# Recognition of a bacterial four-helix bundle protein by a nanobody

Target, a bacterial four-helix bundle protein: MQDFKKLLVWQKSFDFVSAIYQHTAMYPSEEKYALISQTRRAVISISNNIAEGCGRFTQNDLVHFLQMSLGSANEVENCLLIANSLKYLSDENMNELNDRNTEIRKMMLSLIDKIRKGN

Starting nanobody: EVQLQASGGGFVQPGGSLRLSCAASGSTSSSDYMGWFRQAPGKEREFVSAINTDDGRLSYYADSVKGRFTISRDNSKNTVYLQMNSLRAEDTATYYCAPLEYGYIDGDPDYWGQGTQVTVSS

Here is the predicted structure of the unmutated complex.
């Protein structure tokens, strides 16, 4: 069972990319190669690492890539906090995006736990 | 072998509502989610919705039902519910419930019981 497209956490992380792109498009243009780029790379890395893990042959490799996804989710949170502190992102929008990011992290932690306990 | 029995289907007009329930017997503790699936005649089974078995606040919906359907559960009765509002003709199908192993949406048919028929027609 290695089709990443059938994994709920991948689907949620994939949908999250669109929300990040929509909000970062409203940042000042001088951030195009700075905060905009860094935030977008981090959110793409969440779903990329999930998909990479599903392409591996061992459950240890899958867990490794899920842990890398968790790291990318932390980067997204940090980038959202920076954007909020610079007034690029309202408190309401920052909280909404970070709630979605937290949900994805919880799903990855639950999946890691199930893999370790079931195997 | 564990099977789950869906119930609560019926005939309803477009725009109407139905509430399905899924009672589990035995243990499904290896699954992260309980899910709803549906199959119309001549079509493949499709994922509808899922709810986390450990935290009932983590749920997911197929795009076709988002905003119209609500999944919930009652841990004291080991029962999962699907509230279906604003029903449309394309929601006509046999509805099944099954566990989702590790959060995959292509559930194992060995867990699917007879299902419950939902018919939406004017």
């Amino acid at each position: 069972m290695q089709d990443f497209k059938k994994l709920l956490v991948w689907q949620k992380s994939f949908d999250f990319v669109s929300a990040i792109y929509q909000h970062t498009a409203m940042y000042p243009s001088e951030e195009k190669y700075a905060l905009i780029s860094q935030t977008r790379r981090a959110v793409i890395s969440i779903s990329n690492n999930i998909a990479e893990g599903c392409g591996r042959f061992t459950q240890n490799d899958l867990v490794h890539f899920l842990q890398m996804s968790l790291g990318s989710a932390n980067e997204v949170e940090n980038c959202l906090l920076i954007a909020n502190s610079l007034k690029y992102l309202s408190d309401e929008n920052m909280n909404e995006l970070n709630d979605r990011n937290t949900e994805i992290r919880k799903m990855m932690l639950s999946l890691i736990d199930k893999i370790r306990k079931g195997n | 072998e564990v099977q789950l029995q869906a119930s609560g289907g019926g005939f309803v007009q477009p725009g109407g509502s139905l509430r399905l329930s899924c009672a589990a017997s035995g243990s499904t503790s290896s699954s992260d989610y309980m899910g709803w699936f549906r199959q119309a005649p001549g079509k493949e089974r499709e994922f509808v919705s899922a709810i986390n078995t450990d935290d009932g606040r983590l749920s997911y919906y197929a795009d076709s039902v988002k905003g119209r359907f609500t999944i919930s559960r009652d841990n004291s009765k080991n029962t999962v519910y699907l509230q279906m509002n604003s029903l449309r003709a394309e929601d006509t199908a046999t509805y099944y419930c099954a566990p989702l192993e590790y959060g995959y949406i292509d559930g194992d048919p060995d867990y699917w019981g007879q299902g419950t028929q939902v018919t939406v027609s004017s």

Predictions, rather than measurements, supplied every structure and outcome here. Residues are numbered sequentially along each chain, without an antibody numbering scheme.

The largely helical site joined the target's N-terminal region, Q2 to D15, with its C-terminal stretch, D99 to G118. Nanobody Y33, F47 and Y60 gathered around target L8, while CDR3 residues G103 and I105 made backbone hydrogen bonds to target L8 and K6. This design was the first running best.

## Trial 1

The nanobody mutations were S to V at position 29, S to D at 30 and D to R at 106. Predicted affinity fell, and no reliable binding arrangement emerged. Both serines had been peripheral, but D106 had formed a salt bridge with target K6, which arginine might repel.

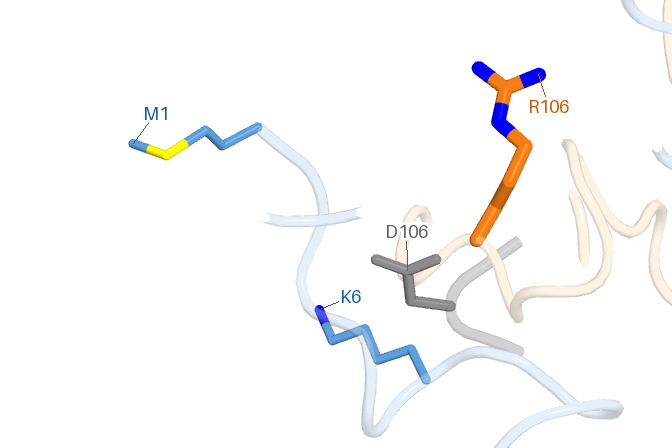
D to R at position 106 near target M1 and K6, with the old side chain gray, the new one orange and target residues blue. In every panel, a dashed line is a polar contact in that particular model; some don't hold up in repeat predictions, and the text doesn't count them.

## Trial 2

S to Y at position 59 and Y to R at 104 came out ahead in the prediction, becoming the running best. In CDR2, a faint contact with target K12 became a backbone hydrogen bond. In CDR3, R104 traded tyrosine's packing against target M1, K6 and L7 for a hydrogen bond to Q2. Nanobody K66 gained a salt bridge with target D15, while D106 lost its own.

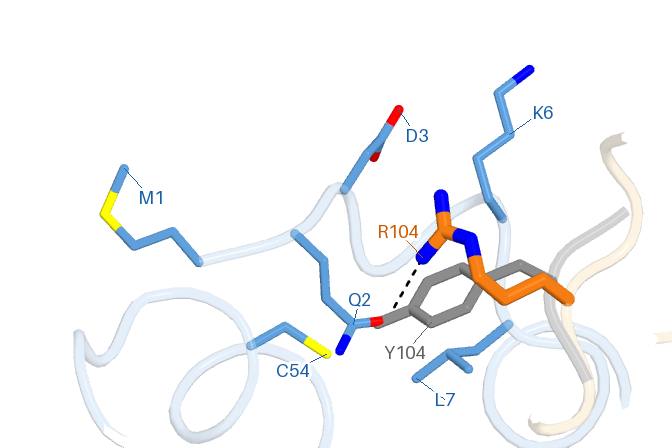
Y to R at position 104, with target M1, Q2, K6 and L7.

## Trial 3

S to A at position 31 and Y to H at 33, both in CDR1, were predicted to be strongly deleterious. The complex could not be modelled reliably. S31 had only grazed target K114, whereas Y33 had rested against target L8 and M107, a hydrophobic surface that the smaller, more polar histidine may cover poorly.

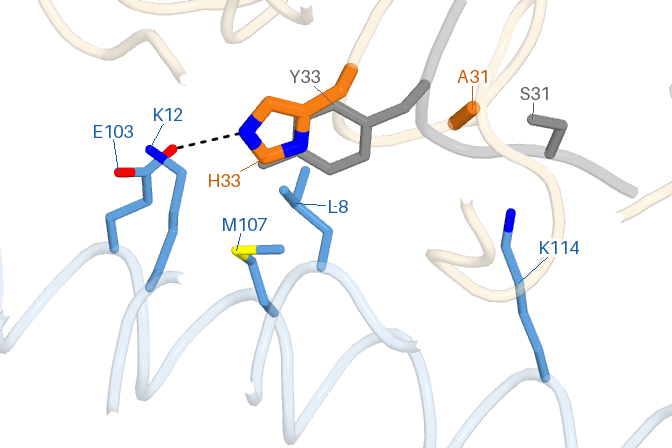
S to A at position 31 and Y to H at 33, with target L8, M107 and K114.

## Trial 4

With D to S at position 32, Y to I at 59 and R to T at 104, predicted affinity fell sharply, leaving the binding geometry uncertain. D32 had hydrogen-bonded to target S110 and paired with K114, a salt bridge serine cannot make. The bonds from positions 59 and 104 to target K12 and Q2 were also at stake.

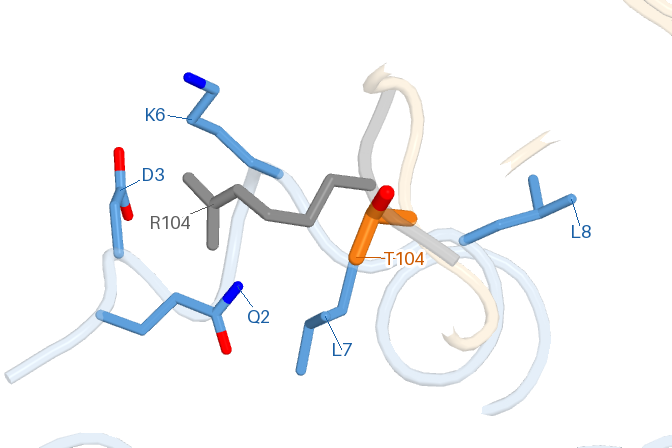
R to T at position 104, with target Q2, K6 and L7.

## Trial 5

S to G at position 31, L to R at 58 and Y to I at 102 came out far behind in the prediction. No dependable complex resulted. L58 had leaned on target E103, and Y102 on target L111 and K114. Isoleucine may have lacked the ring's reach, though this was not tested alone.

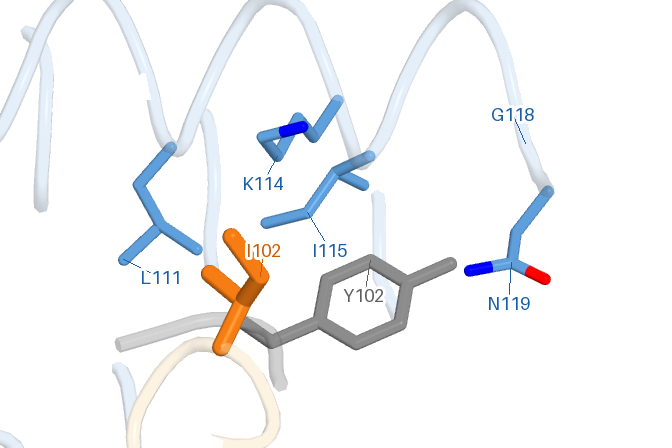
Y to I at position 102, laid onto the earlier design's pose near target L111 and K114.

## Trial 6

Y to F at positions 33 and 102, with D to L at 106, was expected to reduce affinity greatly. The nanobody's placement became uncertain. Both rings remained but lost their hydroxyls, and a hydrophobic group replaced the acid beside target K6. Lost polarity may have mattered, although the previous packing contacts did not explain the drop.

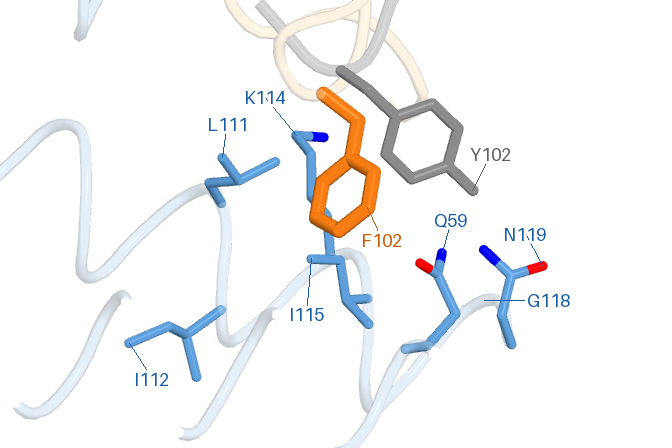
Y to F at position 102, laid onto the earlier design's pose near target L111, K114 and I115.

## Trial 7

The combination of S to P at position 29, Y to L at 33 and A to F at 50 was predicted to be highly deleterious, and yielded no trustworthy structure. Proline may have distorted the backbone that hydrogen-bonded to target K114. Near target L8, leucine removed a ring, while phenylalanine added possibly excessive bulk where alanine had scarcely made contact.

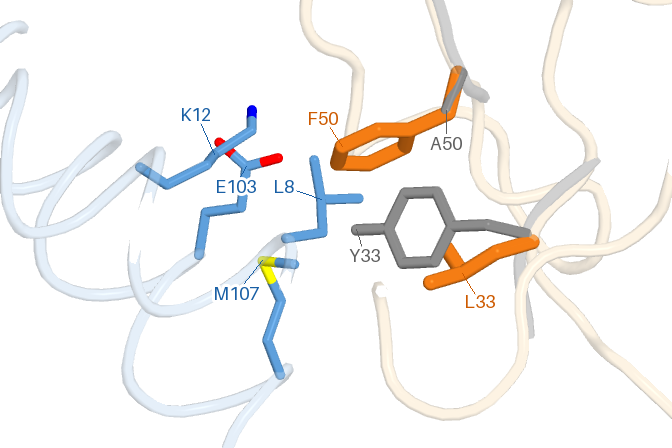
Y to L at position 33 and A to F at 50, laid onto the earlier design's pose near target L8 and M107.

## Trial 8

With S to D at position 30, S to A at 31 and L to F at 58, predicted affinity rose greatly, giving a new running best. Positions 30 and 31 still only brushed target K114, but the broader F58 lay against target D99 as well as E103.

Nanobody Y33 gained a hydrogen bond to target E103, R57 a salt bridge with target D99, and L100 contact with target L8. Losses included nanobody K66's bridge to target D15. A better fit along the acidic patch plausibly outweighed them, although no mutation could be credited alone.

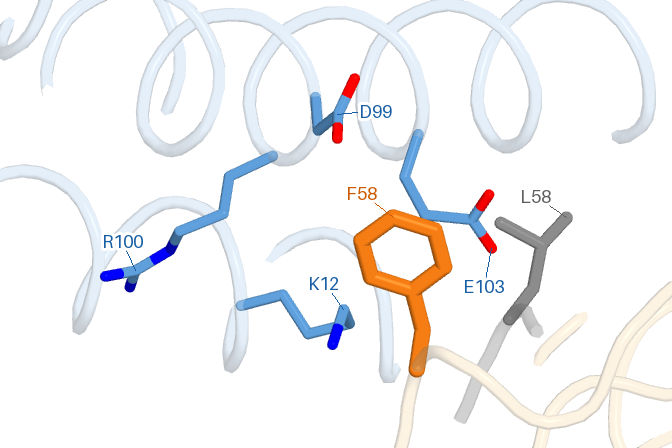
L to F at position 58, with target D99 and E103.

## Trial 9

F to H at position 58 and Y to W at 59 were predicted to be beneficial, and both were carried forward. H58 preserved the packing against target D99 and E103 and added a hydrogen bond to D99, suggesting that a polar ring suited these acids. W59 restored a backbone hydrogen bond to target K12, which Y59 had by then only skimmed.

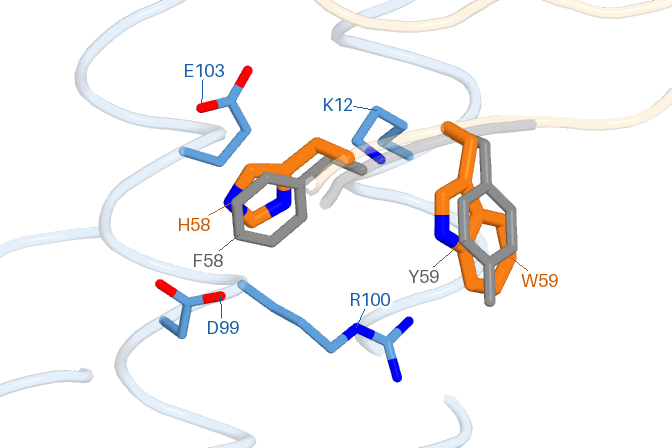
F to H at position 58 and Y to W at 59, with target K12, D99 and E103.

## Trial 10

D to H at positions 32 and 54, with G to R at 103, came out far behind in the prediction. No credible arrangement was found. The aspartates had paired with target K114 and K106, respectively, so charge complementarity probably suffered. Arginine also added bulk where glycine's backbone had bonded to target L8.

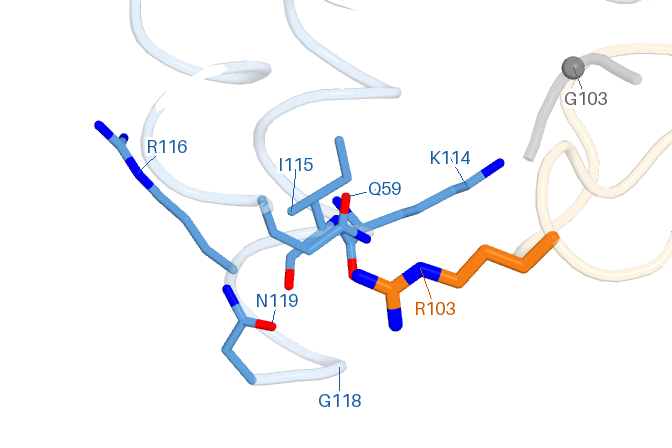
G to R at position 103, laid onto the earlier design's pose near target K114 and I115.

## Trial 11

Predicted affinity fell steeply with D to S at position 30, H to P at 58 and W to S at 59. Both serines kept the backbone bonds to target K114 and K12, and S59 added a bond to target E103. P58, however, lost histidine's hold on target D99 and E103, a plausible cause. Nanobody D32 also lost its salt bridge, and Y60 its hydrogen bonds to target Q11 and D15.

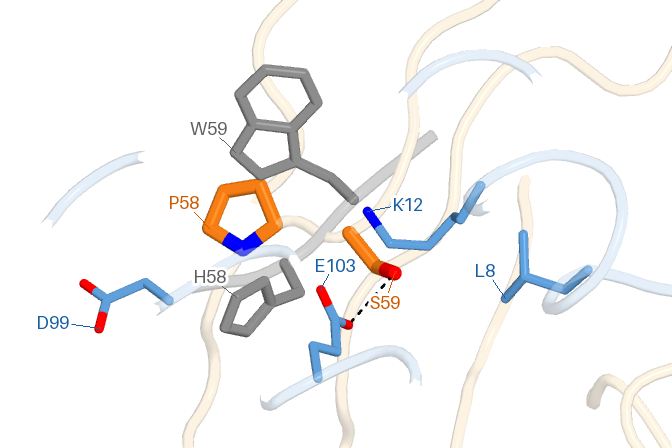
H to P at position 58 and W to S at 59, with target K12, D99 and E103.

## Trial 12

L to W at position 100 and G to Q at 103 were expected to reduce affinity substantially. Both kept their contacts with target L8, and Q103 also reached target M107. Yet the nanobody shifted, and its Y33 lost contact with target L8 and its hydrogen bond to E103. The larger side chains may have displaced the interface.

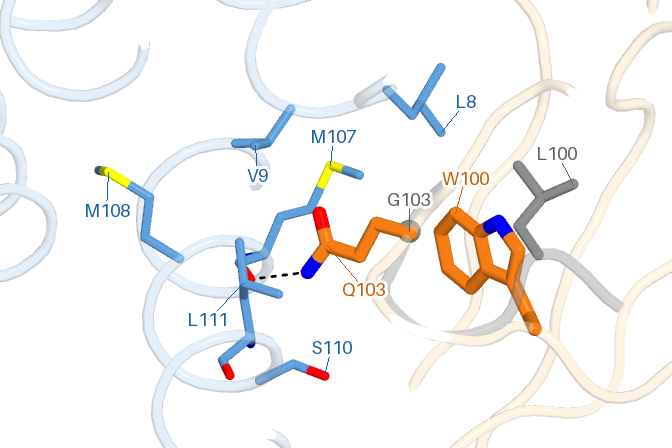
L to W at position 100 and G to Q at 103, with target L8 and M107.

## Trial 13

D to W at position 30, Y to F at 33 and W to Q at 59 were predicted to be severely deleterious. The resulting model was unreliable. Phenylalanine lacked the hydroxyl suited to bonding with target E103, while the other mutations altered positions whose backbone bonds had engaged target K114 and K12.

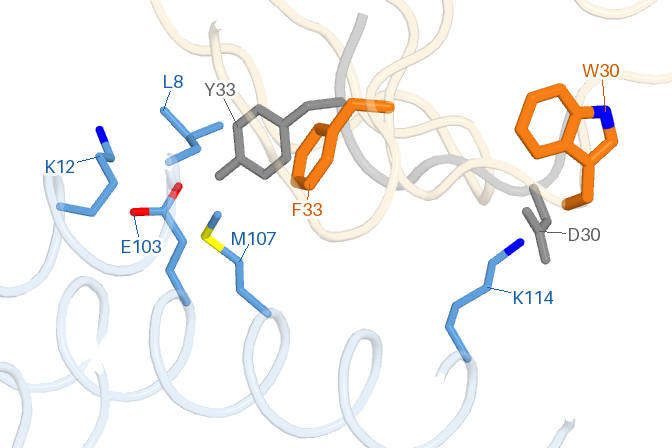
D to W at position 30 and Y to F at 33, with target L8, E103 and K114.

## Trial 14

With H to E at position 58 and R to T at 104, the variant came out far behind in the prediction and had no well-defined placement. R104 had only lightly contacted target Q2, K6 and L7. Glutamate put a negative charge where histidine had met target D99 and E103, making repulsion plausible.

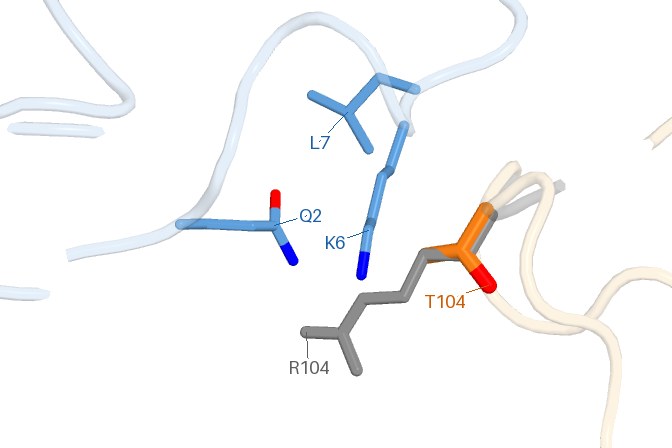
R to T at position 104, with target Q2, K6 and L7.

## Trial 15

I to K at position 105 and D to S at 106 brought a large fall in predicted affinity. K105 retained isoleucine's contacts and added hydrogen bonds to target Q11 and the K5 backbone, but S106 no longer touched target K6 steadily. Nanobody D30, Y60 and L100 also lost interactions. Extra positive charge may have been unwelcome among the target's lysines.

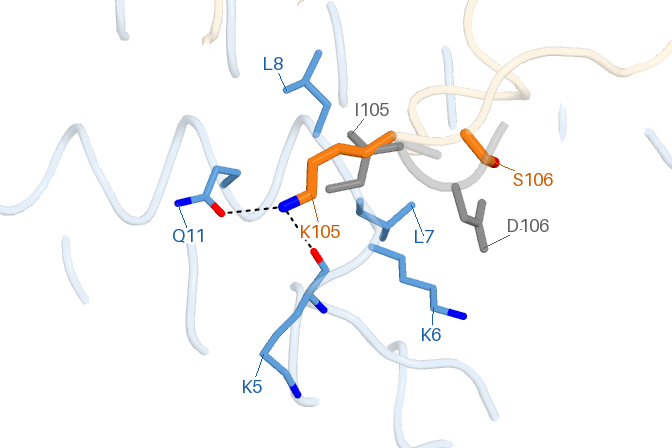
I to K at position 105 and D to S at 106, with target K5, K6 and Q11.

## Trial 16

D to W at position 32 and I to F at 105 were expected to reduce affinity markedly. W32 lay against target K106 and M107, giving up aspartate's bonds to target S110 and K114. F105 kept its backbone bond and extended its packing to target L7 and Q11. Broader contact apparently failed to replace the polar interactions.

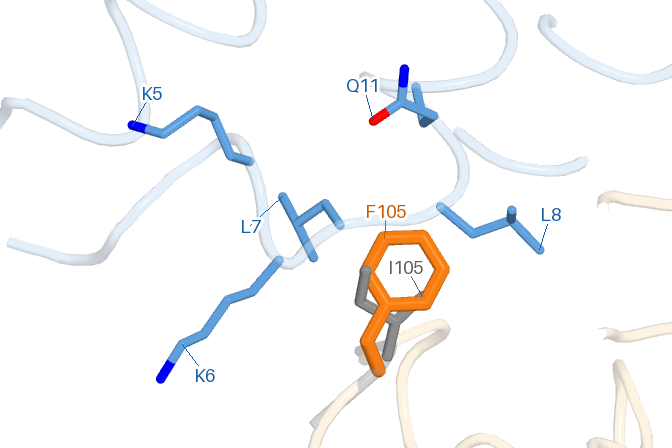
I to F at position 105, with target K6, L7, L8 and Q11.

## Trial 17

Predicted affinity dropped heavily with L to Y at position 100 and Y to A at 102, and the docking was uncertain. Alanine removed the ring that had covered target L111, K114 and I115, while tyrosine may have crowded leucine's place beside target L8.

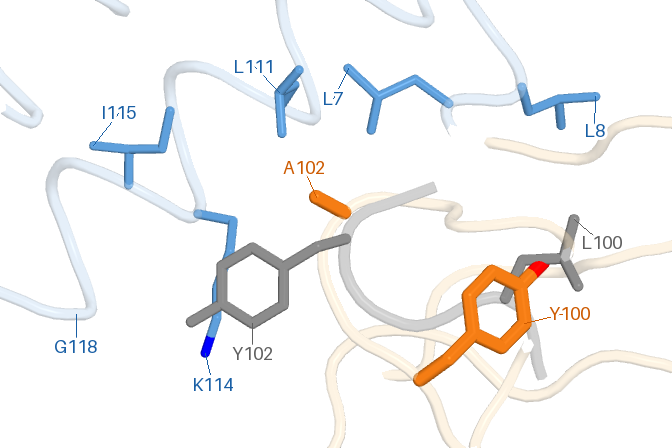
L to Y at position 100 and Y to A at 102, with target L8, L111, K114 and I115.

## Trial 18

A to N at position 31, D to K at 32 and N to R at 52 came out behind in the prediction. N31 made no lasting contact, and K32 lost the bonds to target S110 and K114. New salt bridges, from R52 to target E103 and nanobody E101 to target K114, may have partly compensated, but nanobody D55 came close to the like-charged target E103.

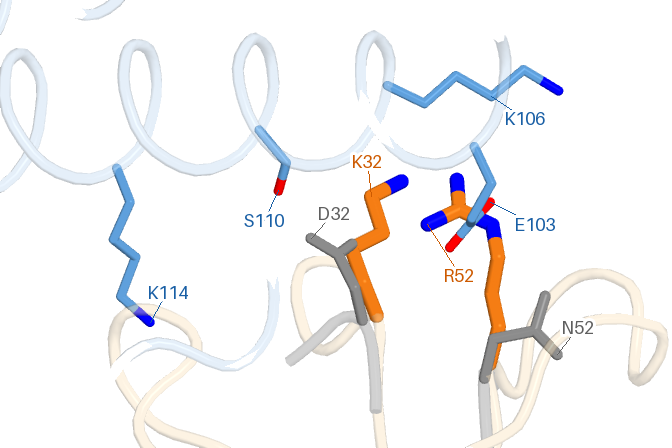
D to K at position 32 and N to R at 52, with target E103, S110 and K114.

## What the target favors

The overall best came from trial 9 and carried D30, A31, H58, W59 and R104. It came out far ahead of the start in the prediction, with a confidently modelled interface.

Final nanobody: EVQLQASGGGFVQPGGSLRLSCAASGSTSDADYMGWFRQAPGKEREFVSAINTDDGRHWYYADSVKGRFTISRDNSKNTVYLQMNSLRAEDTATYYCAPLEYGRIDGDPDYWGQGTQVTVSS

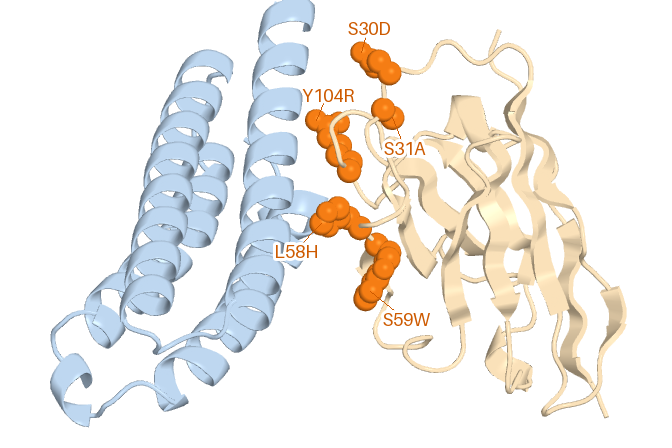
The final complex, with the target pale blue, the nanobody pale orange and side chains differing from the start as orange spheres.

The predictions favored hydrophobic cover for target L8 from nanobody Y33, Y60, L100 and I105, and for target L111 and I115 from Y102. Tyrosines at 33 and 60 also supplied hydrogen bonds, and CDR3 positions 103 and 105 held the target's backbone.

Around this core, the predictions favored complementary polarity: nanobody D32 and D54 opposite target K114 and K106, D106 beside target K6, and R57 with a ring at 58, preferably histidine, at the target's D99 and E103 patch.

They disfavored replacing nanobody Y33, Y102 or those aspartates, enlarging positions 100 and 103, and putting proline or glutamate at 58. Because mutations always came in groups, these preferences remain inferences about individual positions.